The binder covers a stretch of a phage N-6-adenine-methyltransferase from an Alteromonadaceae bacterium where two helices present a mix of greasy and polar side chains, bordered by strands and loops. It is a 63-residue minibinder built from three helices.

Target sequence: MANDLWETPAEVFAFYDNQFSFVLDAAASSLNAKCDLYLTEEDDALTKDWAEIVKRNTANTPYTNWVWLNCPYSNPLPWVDKAIETMENGVGVFMLLNNDTSPKWFAKGLTSLSEVHFFISNLEDKSNYVNGRIQFINSETKKPVKSNNKPQCGLVFNPNKSDSINTQYLVLDRVMKVGKLLLGEAA

Starting binder: MFKRDLTDEEFKEKLKKIFKVFKEAFGVSEEDLERAAKEAFEDAKNDEDRYEALRRLIQLLSQ

The two are predicted to dock like this:
């Protein structure tokens, strides 16, 4: 079970931030926020108008602005509903959740999302093997959390995409390597 | 921290950095990178299209 202290590895975030340039981290804490602008669960994040917050802080941009969302996984449906609402108001959402297609929240997401990203293993052996499960970071120690036994998927809610769902299989090892290099370039 | 509202020159520089990253990480040839970019950017006409094409390029190269 994900912990409020678990944060997305910097490499995974960098990989996606390079693509989306996230404005708002909608489910963060001061310890794990990935954006300067963030909301916490204690801020009643689900009750806030995310699209309005983003638009107020990005006025007059000619392109879609994006929210990063790594919500608590114990009750995903309200967060999926919020991502859909945000998208319907013209702001994109990239969302991490468990890779589980069976529950209602996944079916609800499919009504509106434009892409699903599944993370897969590389095809290496032994010490070069990297499986497709994201190794989250403990926000206090900044060290990998070894207890995550669930894979994740990425859900993309793009307000400018409408008619088909694009499914991507991304090698997590590649995502991590690209993210690491992107972090080095930014430094 | 990636800047938004990139000028054409800044976007070209961003694309060059992405090429460097994929060459360093995976040894992708310049020819393969140019082919993938040509396909991804074929119809891009504005900032939205360019960011979408960049996303597609990165995803294609990460499969």

The binder's first helix lies against the target's Val178 and Leu181, its third runs past the target's Phe15 and Gln19 to Val171, and its N-terminal loop reaches the target's Tyr63. Every structure and outcome here is computed, with no experiment behind it. Each mutant is made from the current lead, initially the starting design, and compared with it.

## Mutant 1: positions 5, 21, 59 and 62

Four binder substitutions come together: aspartate 5 to threonine, valine 21 to tryptophan, glutamine 59 to threonine and serine 62 to isoleucine. On the target, Asp5 hydrogen-bonds to Tyr63, Val21 rests on Val178 and Leu181, Gln59 bonds to Gln19 and Glu115, and Ser62 sits against Phe15.

According to the prediction, this mutant binds worse than the current lead. It cannot be placed on the target with confidence. Crowding at 21 or 62 and lost hydrogen bonds are plausible causes, but no single substitution can be blamed.

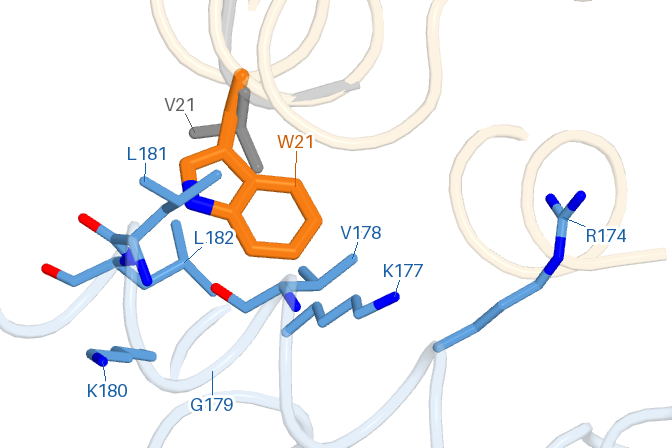
Valine 21 to tryptophan, laid onto the earlier pose near the target's Val178, Leu181 and Leu182, with the old side chain gray, the new one orange and target residues blue. Throughout, dashed lines are the polar contacts of just the one model drawn; the description keeps to bonds found in a majority of the models.

## Mutant 2: position 61

Leucine 61 to aspartate alters the end of the third helix, where the leucine's backbone hydrogen-bonds to the target's Arg174.

In this binder, the substitution is predicted to reduce binding sharply, and no reliable pose emerges. A backbone bond does not require leucine, so the likelier problem is putting a charge where a greasy side chain supports local packing. Aspartate is also a poor helix former.

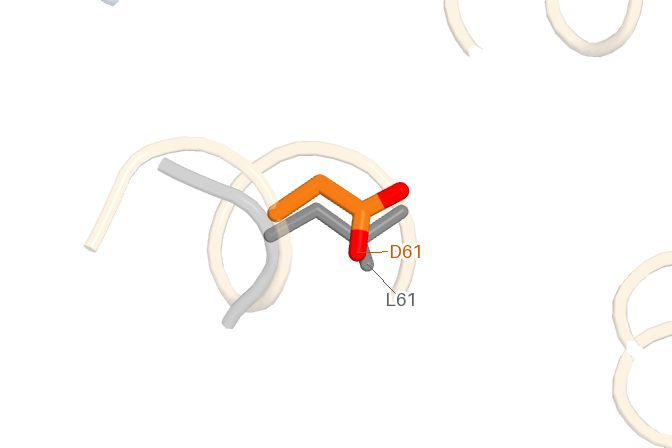
Leucine 61 to aspartate, with no target residue close enough to be drawn.

## Mutant 3: position 2

Phenylalanine 2 to tryptophan enlarges a ring in the binder's N-terminal loop that touches the target's Asn18 and Leu182.

The mutant roughly matches the current lead in predicted binding. Tryptophan keeps Asn18 and trades Leu182 for the target's Ser21, while the binder's Asp5 loses its backbone bond to the target's Tyr63. The larger ring seems simply to find another resting place.

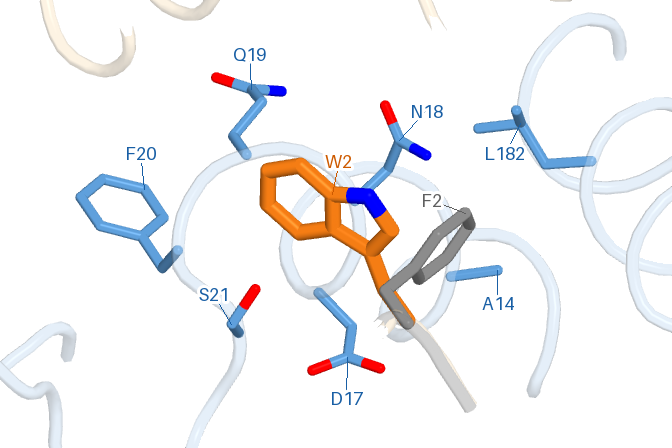
Phenylalanine 2 to tryptophan, beside the target's Asn18, Ser21 and Leu182.

## Mutant 4: position 48

Glutamate 48 to arginine reverses a charge on the third helix, where the glutamate hydrogen-bonds to the target's Thr64 and Asn160.

Engineered into the current lead, the substitution leaves predicted binding about the same. Arginine only grazes the target's Pro62, and the binder shifts, letting its Lys14 form a salt bridge with the target's Glu185. New contacts may offset the lost ones.

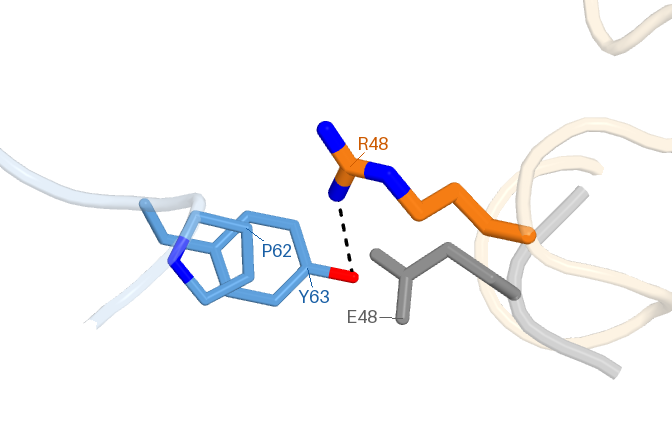
Glutamate 48 to arginine near the target's Pro62 and Tyr63, with the old binder laid onto the new pose.

## Mutant 5: positions 5, 48, 52 and 58

This mutant combines aspartate 5 to serine, glutamate 48 to lysine, glutamate 52 to leucine and isoleucine 58 to glutamine. On the target, Asp5 bonds to Tyr63, Glu48 bonds to Thr64 and Asn160, Glu52 brushes Asn158, and Ile58 lies against Phe15 and Gln19.

The prediction has it binding worse than the current lead, with no trustworthy placement. Since position 48 has already tolerated a positive charge, a polar glutamine against Phe15 is a more natural suspect, though it is not tested alone.

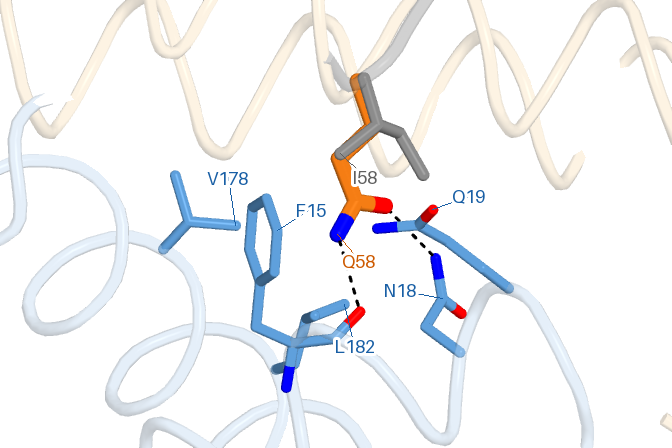
Isoleucine 58 to glutamine, near the target's Phe15, Asn18 and Gln19.

## Mutant 6: position 62

Serine 62 to alanine removes a hydroxyl beside the target's Phe15. The serine also makes a backbone-to-backbone hydrogen bond with the target's Val171.

In this binder, the substitution boosts predicted binding, and the mutant becomes the current lead. Alanine keeps both contacts and also nestles against the target's Leu170, Arg174 and Val175. This largely greasy niche probably suits a methyl group better than a hydroxyl, which is costly to strip of water. Alanine favors helices too.

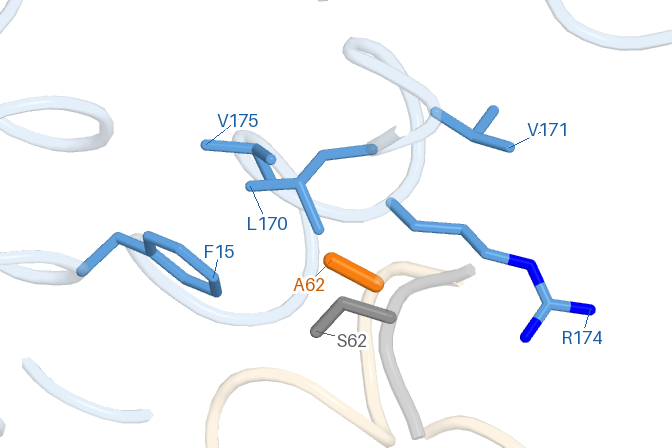
Serine 62 to alanine, among the target's Phe15, Leu170, Val171, Arg174 and Val175.

## Mutant 7: position 55

Arginine 55 to serine shortens a binder side chain that lies across the target's Gln19 and Phe20 and bonds to the Gln19 backbone.

Predicted binding is about level with the current lead. Serine gives up Phe20 but still touches and hydrogen-bonds to Gln19, which suggests that the arginine's length and charge are dispensable.

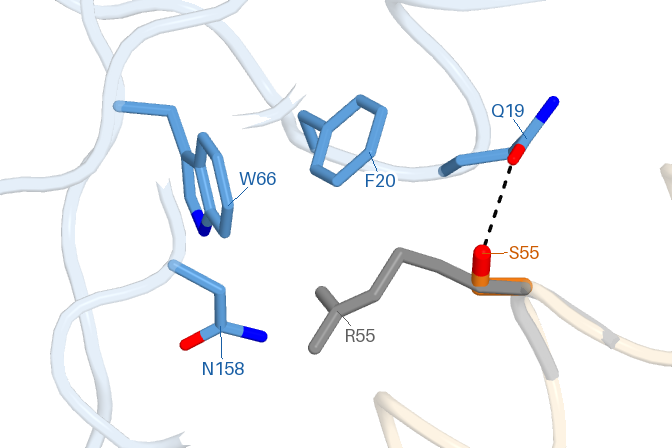
Arginine 55 to serine, beside the target's Gln19 and Phe20.

## Mutant 8: position 25

Alanine 25 to leucine adds bulk on the first helix, where the alanine only just reaches the target's Leu181.

Built into the current lead, the substitution tightens predicted binding and is carried forward. Leucine now presses against Leu181, although the binder's Phe26 loses touch with the target's Val178. Covering more of a hydrophobic side chain is the likely benefit.

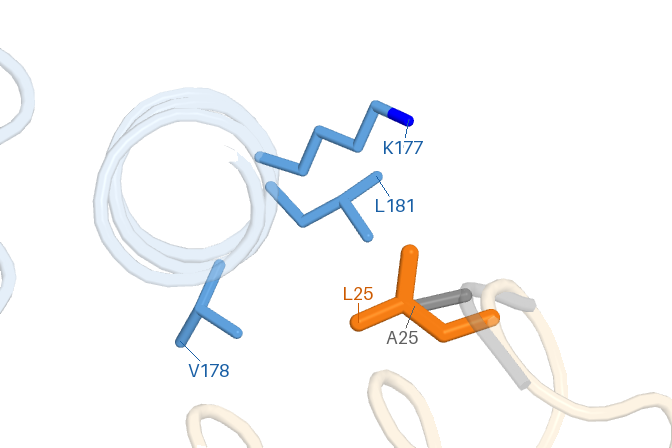
Alanine 25 to leucine, near the target's Lys177, Val178 and Leu181.

## Mutant 9: positions 21, 26, 33 and 52

The substitutions are valine 21 to isoleucine, phenylalanine 26 to aspartate, leucine 33 to alanine and glutamate 52 to glutamine. Val21 touches the target's Val178, Leu181 and Leu182, and Phe26 leans on its Arg174. The other two make no steady contact with the target.

According to the prediction, this mutant binds better than the current lead, so all four substitutions are kept. Ile21 retains Leu181 and Leu182, Asp26 forms a salt bridge with Arg174, and residues 33 and 52 stay clear of the target. The binder's Phe2 also gains contact with the target's Val23 and Leu37. The chemistry at 21 and 26 looks well matched, but the gain belongs to the set.

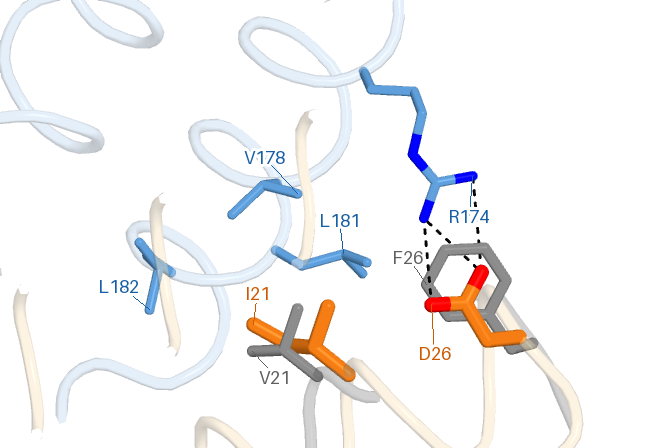
Valine 21 to isoleucine and phenylalanine 26 to aspartate, with the target's Arg174, Val178, Leu181 and Leu182.

## Mutant 10: position 63

Glutamine 63 to tyrosine changes the binder's last residue, which hydrogen-bonds to the target's Gln168.

In this binder, the substitution makes no real difference to modelled binding. Tyrosine keeps a bond to Gln168 and lays its ring against that residue and the target's Leu170. Extra contact may count for little at a chain end, which is often mobile.

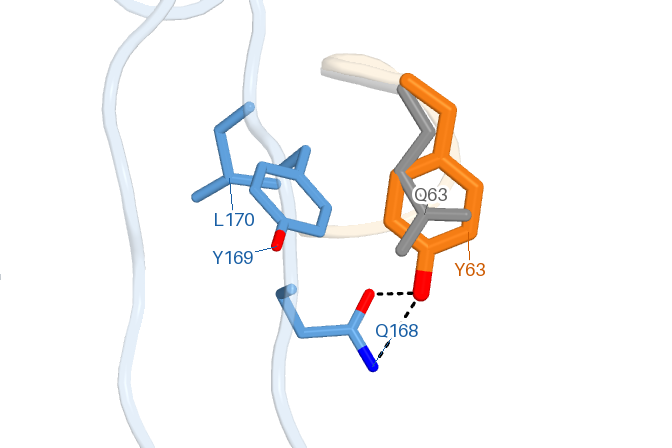
Glutamine 63 to tyrosine, beside the target's Gln168, Tyr169 and Leu170.

## Mutant 11: positions 2, 5, 24 and 51

Here the binder takes phenylalanine 2 to proline, aspartate 5 to tyrosine, glutamate 24 to isoleucine and tyrosine 51 to arginine. On the target, Phe2 touches Val23, Leu37 and Asn57, Asp5 skims Thr61 and Tyr63, Glu24 rests on Leu181, and Tyr51 lies against Ser21 and Tyr63.

Together they are predicted to match the current lead. Pro2 makes only glancing contact, Tyr5 and Arg51 both lean on the target's Tyr63, and Ile24 stays on Leu181. These positions appear permissive, though gains and losses could be cancelling.

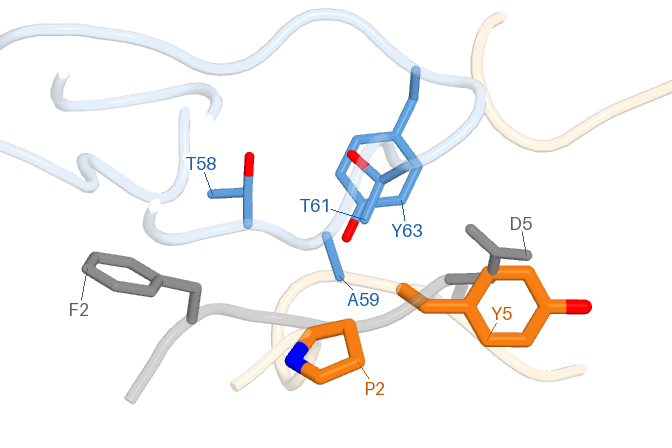
Phenylalanine 2 to proline and aspartate 5 to tyrosine near the target's Thr58, Ala59, Thr61 and Tyr63, with the old binder laid onto the new pose.

## Mutant 12: position 17

Lysine 17 to tyrosine replaces a first-helix residue that lies along the target's Glu185 and hydrogen-bonds to its backbone.

Introduced into the current lead, the substitution loosens predicted binding. Tyrosine touches the target's Leu182 and Glu185, but the hydrogen bond is gone and the binder shifts, its N-terminal loop losing contacts with the target's Val23, Leu37 and Tyr63. A flexible, positive side chain probably fits this acidic spot better than a stiff ring.

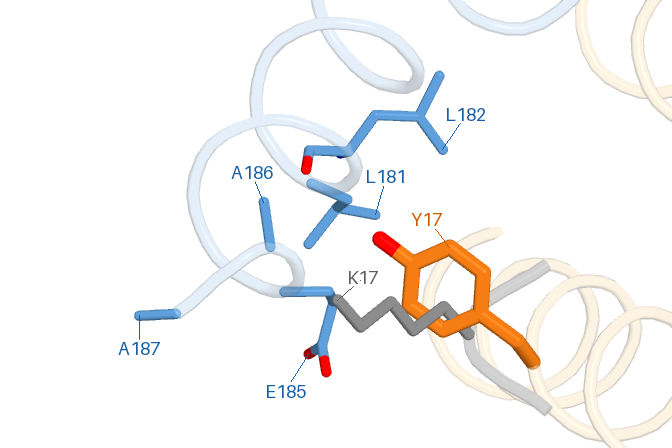
Lysine 17 to tyrosine, near the target's Leu181, Leu182 and Glu185.

## Mutant 13: position 55

Arginine 55 to alanine trims the binder side chain resting on the target's Gln19 and Phe20 to a methyl group.

According to the prediction, this mutant binds much as the current lead does. Alanine still touches Gln19, and the binder's N-terminal loop rearranges its contacts. As with serine, losing Phe20 appears to cost little.

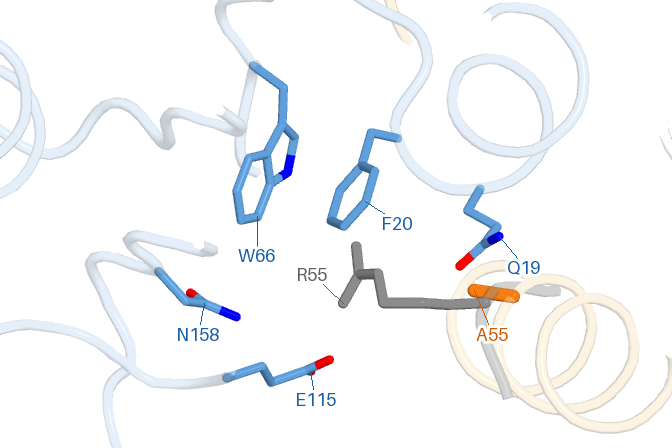
Arginine 55 to alanine, near the target's Gln19, Phe20 and Glu115.

## Mutant 14: position 54

Leucine 54 to isoleucine reshapes a third-helix side chain that scarcely reaches the target's Asn18.

In this binder, the substitution leaves computed binding essentially unchanged. Isoleucine makes the same faint contact, as might be expected from a conservative swap at the margin of the interface.

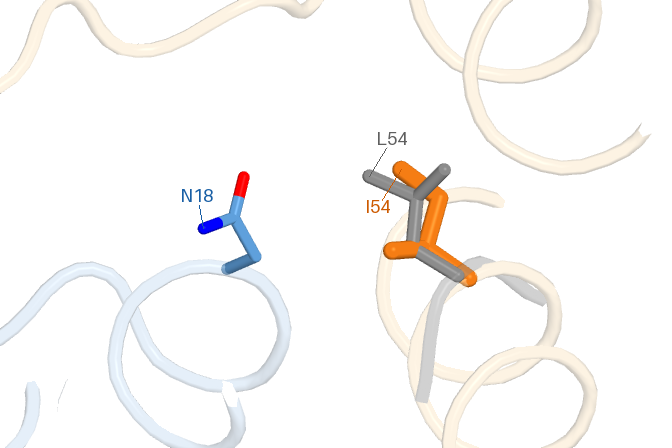
Leucine 54 to isoleucine, beside the target's Asn18.

## Mutant 15: position 4

Arginine 4 to glycine removes the side chain of a binder loop residue whose backbone hydrogen-bonds to the target's Tyr63.

The mutant is on a par with the current lead in predicted binding. Glycine has no lasting contact, and the binder's Glu48 loses its bonds to the target's Thr64, which the binder's Tyr51 now touches. These polar links appear expendable.

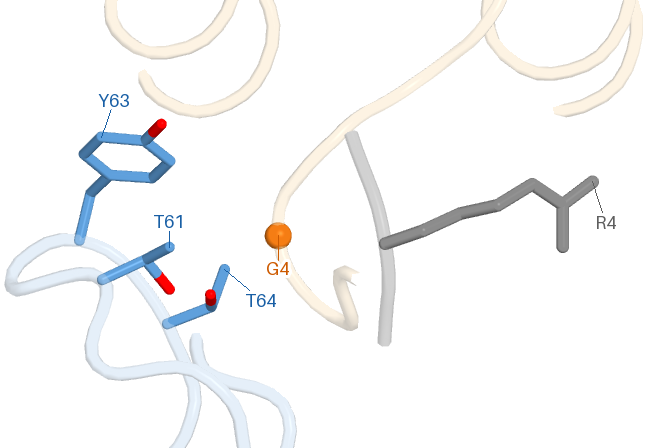
Arginine 4 to glycine near the target's Thr61, Tyr63 and Thr64, with the old binder laid onto the new pose.

## Mutant 16: position 26

Aspartate 26 to tyrosine replaces the binder residue that forms a salt bridge with the target's Arg174.

Placed in the current lead, the substitution preserves predicted binding. Tyrosine hardly meets Arg174, whose hydrogen bond to the binder's backbone moves from Leu61 to Gln63. The salt bridge therefore seems unnecessary, and is a doubtful explanation for the gain in mutant 9.

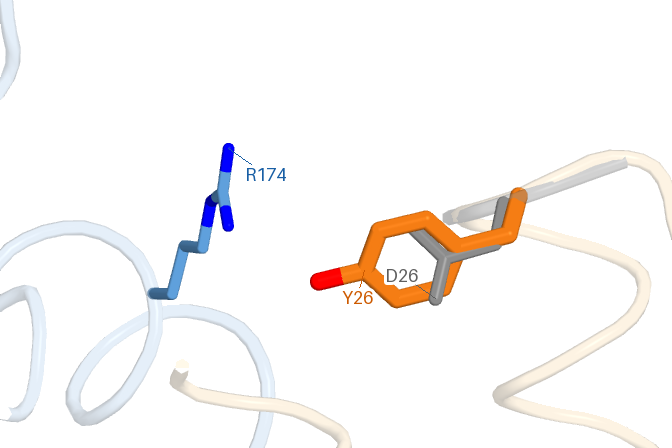
Aspartate 26 to tyrosine, beside the target's Arg174.

## What the target wants

The best design overall is mutant 9, which carries serine 62 to alanine, alanine 25 to leucine, valine 21 to isoleucine, phenylalanine 26 to aspartate, leucine 33 to alanine and glutamate 52 to glutamine. Its interface is modelled with confidence, and it is predicted to bind far better than the starting design.

Final binder: MFKRDLTDEEFKEKLKKIFKIFKELDGVSEEDAERAAKEAFEDAKNDEDRYQALRRLIQLLAQ

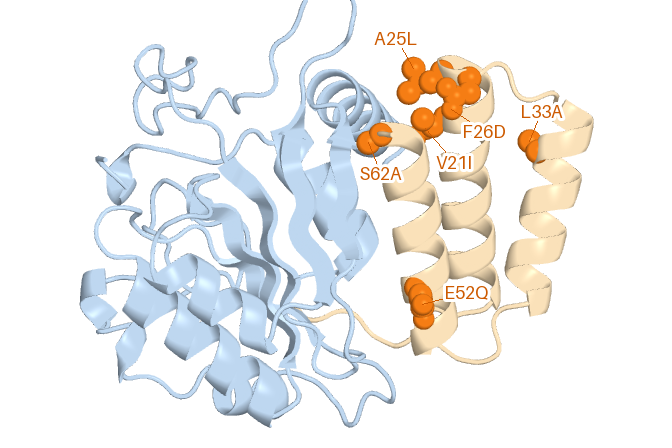
The whole final complex, with the target pale blue, the binder pale orange and side chains that differ from the start as orange spheres.

The predictions favor well-fitted hydrophobic side chains at two sites. At the target's Phe15, Leu170 and Val175, they favor a small, nonpolar alanine at binder position 62, with its backbone bonded to the target's Val171. Along the target's Leu181 and Leu182, they favor leucine at binder position 25, with a medium-sized aliphatic residue at 21. Nearby, leucine at 61 and lysine at 17 are worth keeping. The binder's Ile58 on the target's Phe15, and its Gln59 bonded to the target's Gln19 and Glu115, also look useful, though neither is tested alone.

Binder positions 2, 4, 26, 48, 54, 55 and 63 accept the single substitutions tried with little predicted change, so a new ring contact or salt bridge is no guarantee of a gain. The predictions argue most clearly against aspartate at 61 and tyrosine at 17. Tryptophan at 21, isoleucine at 62, glutamine at 58 and threonine at 59 also call for caution, but the evidence against them comes only from combined mutants.